User: A phenylalanine sits in a loop between two strands of my target, an Asp23/Gls24 family envelope stress response protein from Bacillota, possibly just one domain of it.

The target sequence is MGVHFENEFGKIEITNDCIATIIGLSCMESYGVVGMASKSVADGIVTLLGRENLQKGIKVLAENDVVNVDIHIIVEYGTRIPVIAENIKERVSYAIEKYTGLKPGIINIFVDGIRL

The starting 64-residue minibinder is EEYTFILNEESLKKIKKIPKKSKQQENFLEMLKPLDKNTKGKIRLKVIKKDGKTDFTASLIKKQ

Predicted structure:
Amino acid sequence: MGVHFENEFGKIEITNDCIATIIGLSCMESYGVVGMASKSVADGIVTLLGRENLQKGIKVLAENDVVNVDIHIIVEYGTRIPVIAENIKERVSYAIEKYTGLKPGIINIFVDGIRL
Amino acid sequence: EEYTFILNEESLKKIKKIPKKSKQQENFLEMLKPLDKNTKGKIRLKVIKKDGKTDFTASLIKKQ
């Protein structure tokens, strides 16, 4: 499933995995973010994701003209988490609108871990 | 007429030469430039030319 845009010149389709990768790259640019996180269902262990797998820490749900996102991150010790979260929301909202042309919706930030 | 590319600097140059693109299509292609270096060839770009229209699809290449 993905985001579709269409007009008289043709259409653009961006898959959810591609959108998630774009969002992950934007998050990596944010101050205080160590990286994207994946949490194991089996044992709850949190893994810091490599750049090849950023999409695994991000869930994208595109409905109608709105893109909603769940973002899992690991942050640096001593940073102010609410500030980081607001920064990420701004960056991700901009990226969603810019890359898809759709409205950014709800952006949930999950801090799965803190690096000391 | 259907073409499939690995997203990179060379393929983007070829695709940008396609005429009669909407502003949204042009913005989409411009935004793809930084993904080339950050994804290391993991993004597939499909171009379909049909009935005077050009469709673009960007997807993540899955490992086999």

How should I read the outcomes of mutating the binder?

Advisor: All structures and changes in binding are predictions, not measurements. Each variant is compared with the reference, the best design so far. Initially that is the starting binder, which has no reliably placed pose.

User: What does Asn38Glu do in the binder's second helix?

Advisor: Computed binding stays about level. Neither version docks convincingly, so the added charge has no contacts to be judged by.

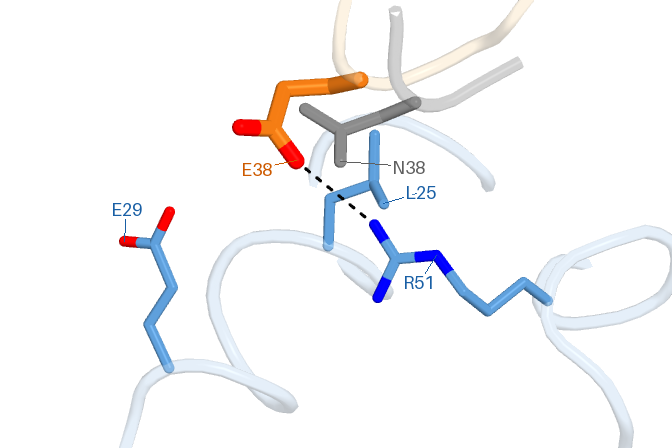
Asn38Glu near target Leu25, Glu29 and Arg51, with the old side chain gray, the new one orange and target residues blue. Here and below, any dashes link polar atoms that lie close in one sampled model; the text goes by what most predictions agree on, which may be fewer bonds.

User: And Asn38Ser?

Advisor: Predicted affinity is again essentially unchanged. With this smaller polar side chain, the binder's placement remains uncertain.

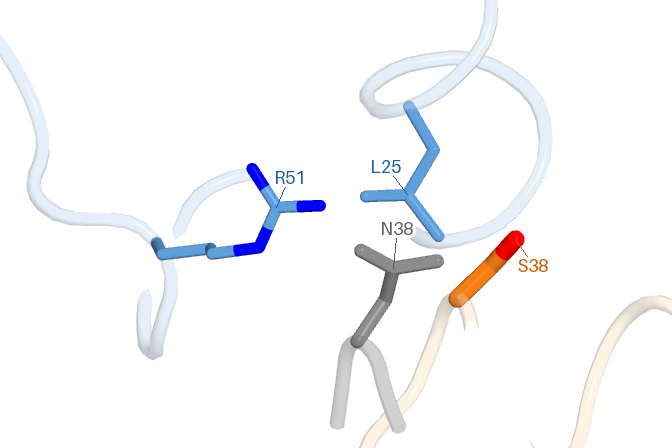
Asn38Ser with target Leu25 and Arg51.

User: What about Lys42Leu, in a loop?

Advisor: The modelled interaction gets stronger, making this the reference. A credible pose appears, with Leu42 against target Arg51 and Glu52. Leucine may suit the nonpolar stems of those side chains, while lysine's charge could be repelled by the arginine.

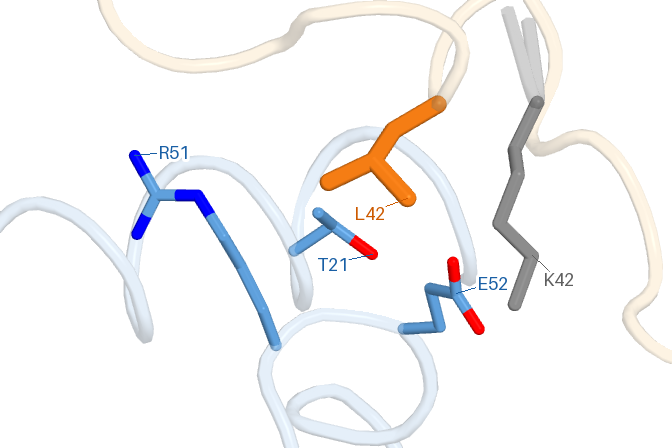
Lys42Leu with target Thr21, Arg51 and Glu52.

User: How does Gln25Tyr + Phe56Leu fare?

Advisor: Predicted affinity increases greatly, and both mutations carry forward. In the second helix, Gln25 hydrogen-bonds to the backbone of target Phe9. Tyr25 keeps that bond, adds one to the target's Gly10 backbone, and lays its ring against both residues and Ile12. In the third strand, Leu56 retains the backbone pairing with target Lys11 and Glu13 but loses phenylalanine's contact with Ile12.

Elsewhere, binder Ser22 bonds to target Asn7, binder Asn27 bonds to the backbone of target Lys98, and binder Pro34 meets target Ile22, while binder Lys63 leaves target Glu52. Better coverage of nonpolar surface may help, but neither mutation can be credited alone.

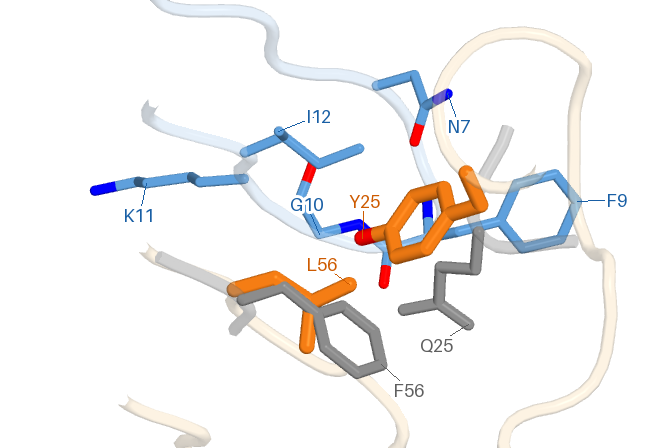
Gln25Tyr + Phe56Leu with target Asn7, Phe9, Gly10, Lys11 and Ile12.

User: What happens with Leu56Glu?

Advisor: Computed binding goes down sharply. Leu56 pairs through its backbone with target Lys11 and Glu13, whereas the glutamate variant has no dependable pose. Burying a charge beside target Ile12 is probably costly.

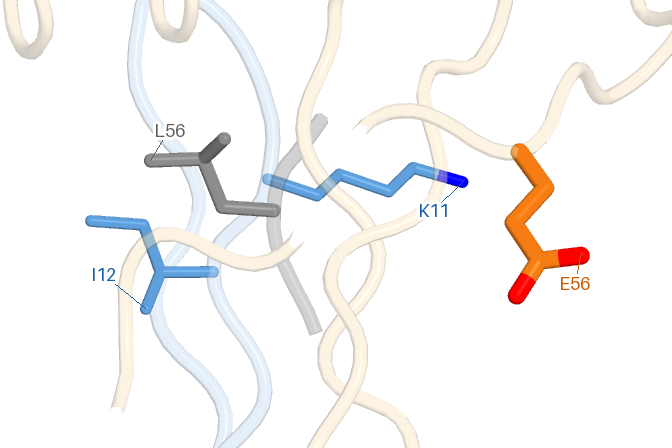
Leu56Glu laid onto the earlier design's pose, with target Lys11 and Ile12.

User: And Pro34Ile, in the second helix?

Advisor: This variant is predicted to bind better and becomes the reference. Both side chains touch target Ile22, but isoleucine offers a branched hydrophobic surface and restores the backbone NH that proline lacks, plausibly steadying the helix. Binder Leu56 now reaches target Ile12. Binder Lys20 replaces Lys21 and Ser22 against target Phe9, and Ser22 loses its bond to target Asn7.

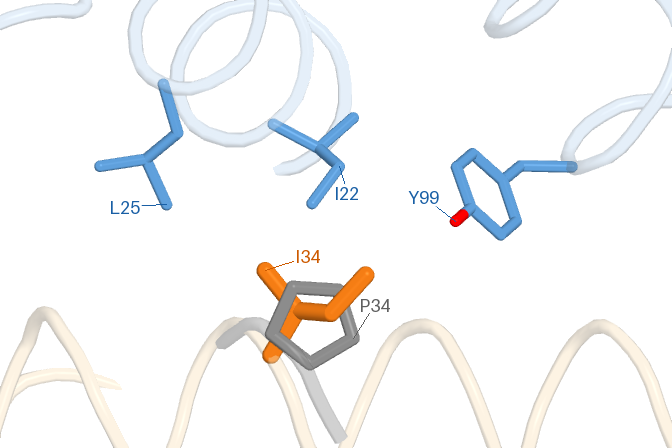
Pro34Ile with target Ile22, Leu25 and Tyr99.

User: What does Lys20Pro do in its loop?

Advisor: The modelled interaction gets weaker. Lys20 rests against target Phe9, while proline makes no lasting contact. Lysine's long, flexible chain probably reaches the aromatic ring in a way proline cannot.

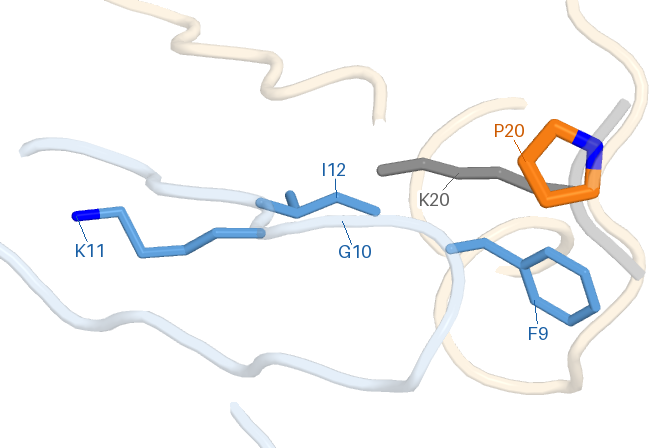
Lys20Pro with target Phe9, Gly10, Lys11 and Ile12.

User: How about Leu60Phe, in the third strand?

Advisor: It is computed to be strongly unfavorable. Leu60 sits against target Asp17 and Gln55, and phenylalanine touches both plus target Thr21. The extra contact does not explain the loss, though a rigid ring may be too bulky for this polar corner.

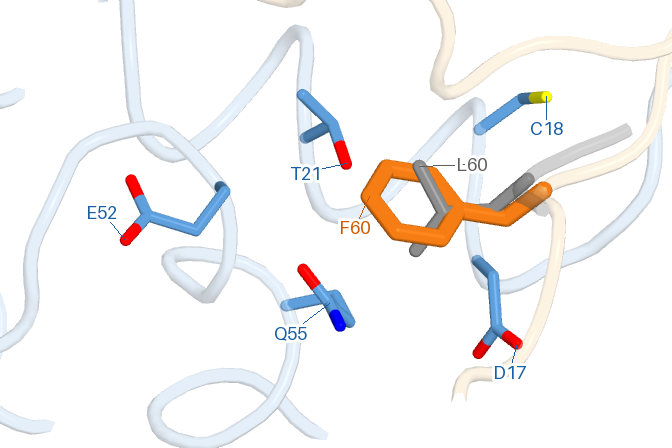
Leu60Phe with target Asp17, Cys18, Thr21, Glu52 and Gln55.

User: And Pro19Met?

Advisor: Predicted affinity decreases. Binder Pro19 grazes target Phe9, and methionine only brushes target Ile12, although binder Gln24 gains a hydrogen bond to target Asn7. These contacts leave the result unexplained; proline may help shape the loop.

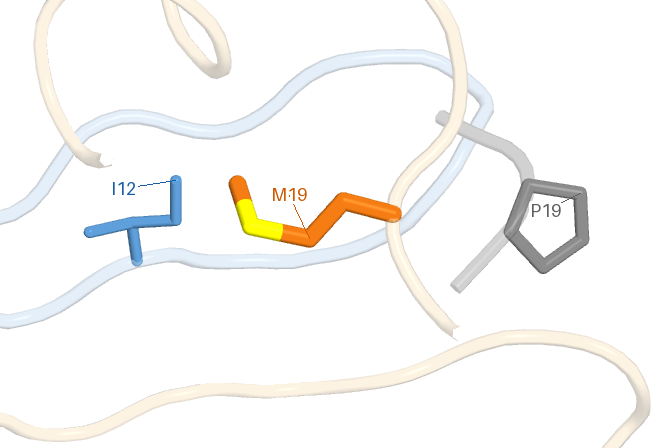
Pro19Met with target Ile12, the old binder laid onto the new pose.

User: What about Thr54Glu?

Advisor: The variant is predicted to bind worse. Both residues hydrogen-bond backbone to backbone with target Phe9, so that contact is not the difference. Beta-branched threonine favors strands and may hold the binder's third strand in shape better.

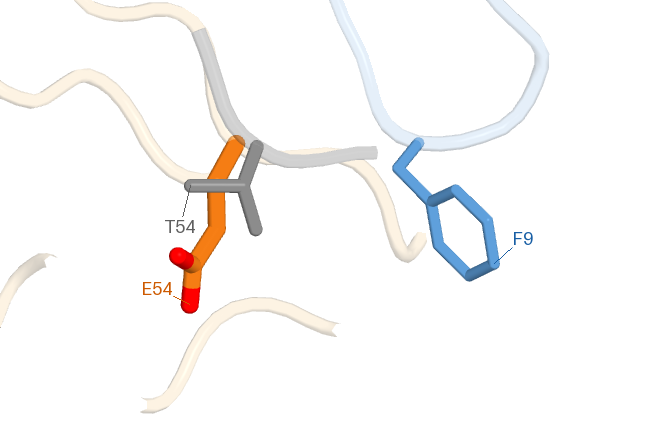
Thr54Glu with target Phe9.

User: How does Leu56Lys compare?

Advisor: Computed binding goes down steeply. Leucine's pairing with target Lys11 and Glu13 and its packing against Ile12 give way to an uncertain pose. Since either charge has this effect, the position appears to need a hydrophobic side chain.

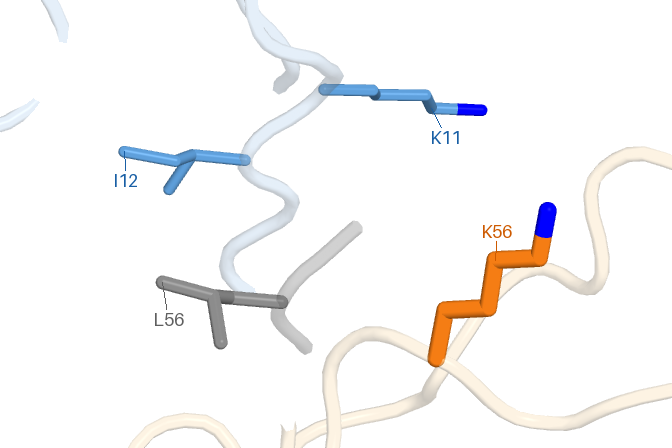
Leu56Lys laid onto the earlier design's pose, with target Lys11 and Ile12.

User: What comes of Ser22Asp + Asp36Ala?

Advisor: The pair is computed to be roughly neutral, so the reference stays. Binder Ser22 only skims target Asn7, while aspartate hydrogen-bonds to it and touches target Phe9. Binder position 36 has no persistent contact either way.

Binder Pro19 and Tyr25 also gain packing against target Phe9, and Tyr25 bonds to the target's Gly10 backbone. However, binder Lys20, Leu35 and Asn38 lose their respective links to target Phe9, Thr21 and Arg51. Gains and losses may cancel.

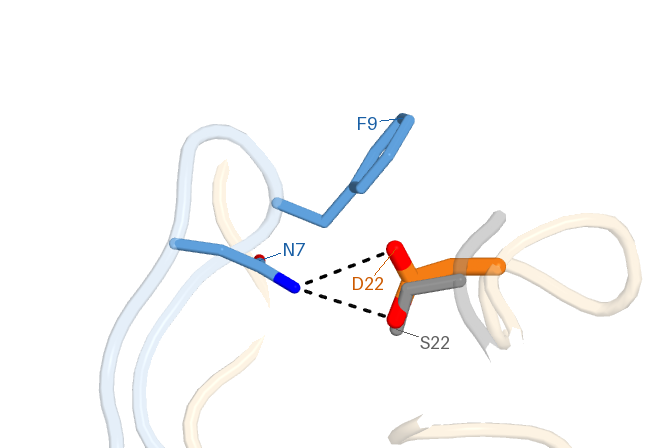
Ser22Asp with target Asn7 and Phe9.

User: And Glu30Asp, in the second helix?

Advisor: The modelled interaction holds about steady. Both acids form a salt bridge with target Lys98, whose flexible side chain presumably accommodates the shorter reach.

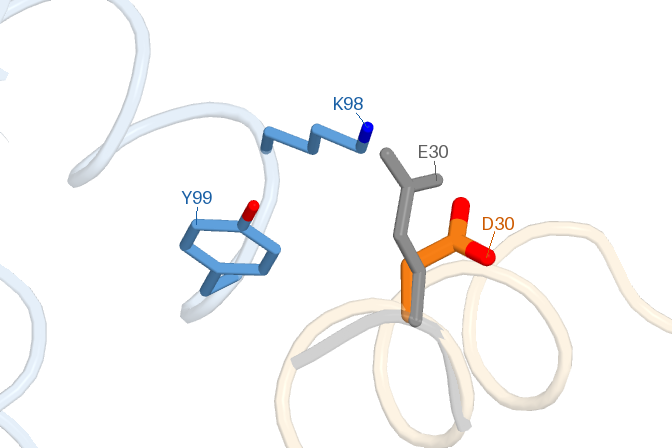
Glu30Asp with target Lys98 and Tyr99.

User: What does Lys62Glu do?

Advisor: Predicted affinity hardly moves. Lysine, in the binder's tail, has only a glancing contact with target Asp17, and glutamate has no stable one. Binder Lys20 also leaves target Phe9, so that contact seems dispensable and may not fully explain the Lys20Pro result.

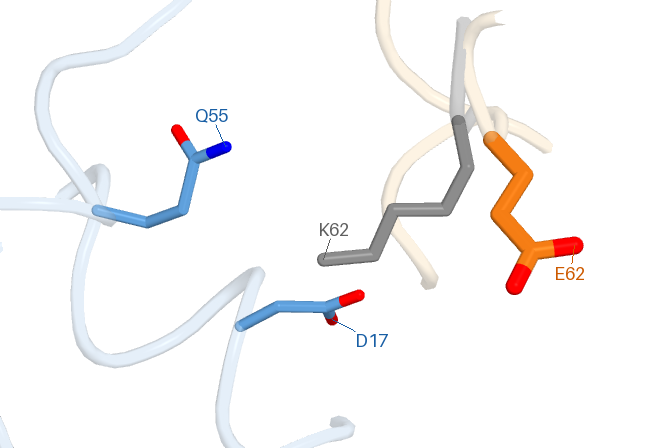
Lys62Glu with target Asp17 and Gln55.

User: And Lys63Pro, next door?

Advisor: Computed binding is much the same. Neither residue engages the target consistently, which fits a tail lying outside the interface.

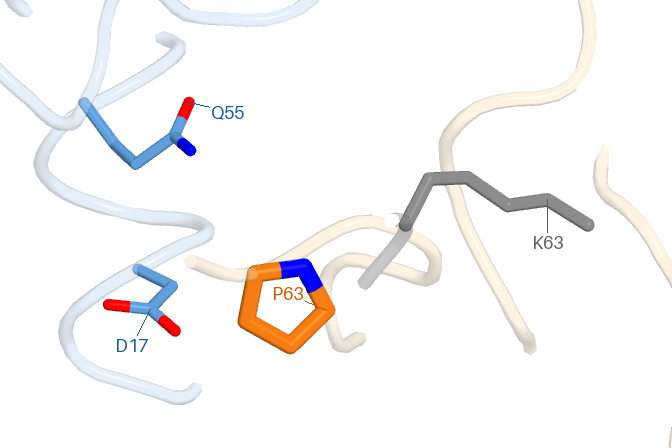
Lys63Pro with target Asp17 and Gln55, the old binder laid onto the new pose.

User: How about Ile43Gly, in the second strand?

Advisor: The modelled interaction gets weaker. Isoleucine just brushes target Cys18, and glycine has no steady contact. Binder Glu30 gains contact with target Tyr99, as does binder Leu35 with Cys18. But binder Tyr25, Leu42 and Leu60 come away from target Ile12, Glu52 and Gln55 respectively. Such scattered changes suggest that Ile43 supports the binder's fold.

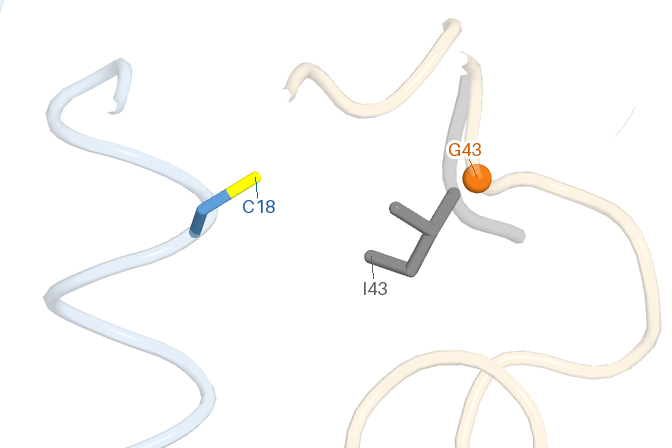
Ile43Gly with target Cys18.

User: What happens with Glu1Met + Ser22Asp?

Advisor: Together they are computed to be unfavorable. Binder position 1 stays clear of the target, and Asp22 again turns serine's faint contact with target Asn7 into a hydrogen bond. The contacts do not account for the decline, and neither mutation is tested alone.

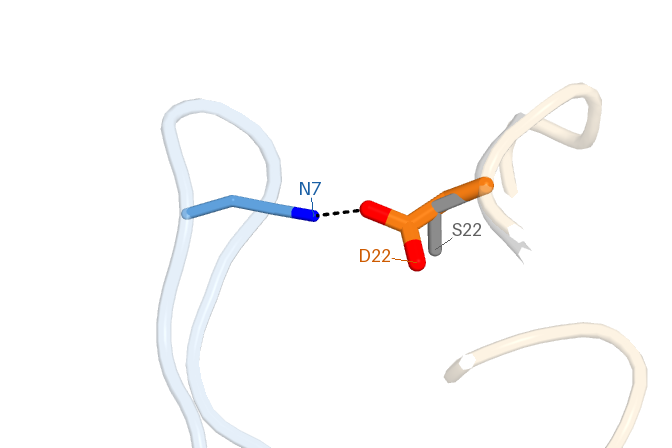
Ser22Asp with target Asn7.

User: And Leu29Tyr + Asn38Glu?

Advisor: Predicted affinity decreases. Neither residue at binder position 29 holds a target contact. Glu38 keeps asparagine's packing against target Leu25 and converts its hydrogen bond with target Arg51 into a salt bridge, while binder Lys20 loses target Phe9. Tyrosine might disturb the binder's own packing, but the two effects cannot be separated.

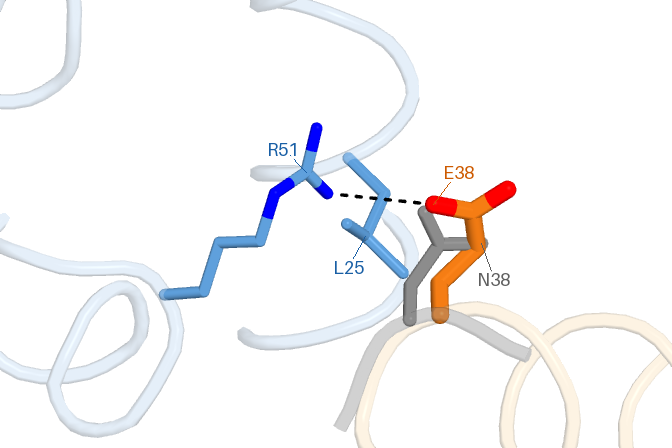
Asn38Glu with target Leu25 and Arg51.

User: Which design is best overall?

Advisor: The one carrying Gln25Tyr + Pro34Ile + Lys42Leu + Phe56Leu, which has a confidently modelled interface and is predicted to bind far better than the start.

Its sequence is EEYTFILNEESLKKIKKIPKKSKQYENFLEMLKILDKNTKGLIRLKVIKKDGKTDLTASLIKKQ

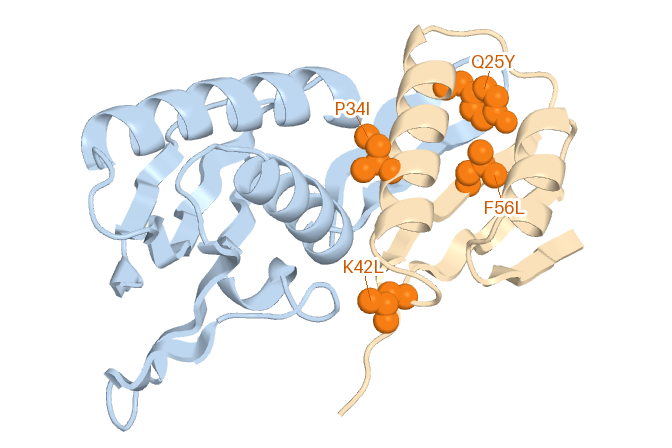
The final complex, with the target pale blue, the binder pale orange and side chains that differ from the start as orange spheres.

User: So what does this target want from a binder?

Advisor: The predictions favor a strand and a helix working together. Binder residues 54 to 58 pair through their backbone with the target's stretch from Phe9 to Thr15. Along that strand, threonine is preferred to glutamate at 54, a hydrophobic residue at 56 beside target Ile12, and leucine to phenylalanine at 60.

In the binder's helix, Tyr25, Phe28, Met31, Ile34 and Leu35 cover a largely nonpolar surface formed by target Ile12, Ile14, Thr21, Ile22 and Tyr99, though only positions 25 and 34 are varied here. At the edges, the models favor leucine at binder position 42, near target Arg51 and Glu52, and accept either acid at 30, opposite target Lys98.

Above all, they argue against a charge at binder position 56 or an aromatic ring at 60. They also disfavor proline at 20 or 34, methionine in place of Pro19, and glycine at 43. An added hydrogen bond or salt bridge at the rim is no guarantee of higher predicted affinity.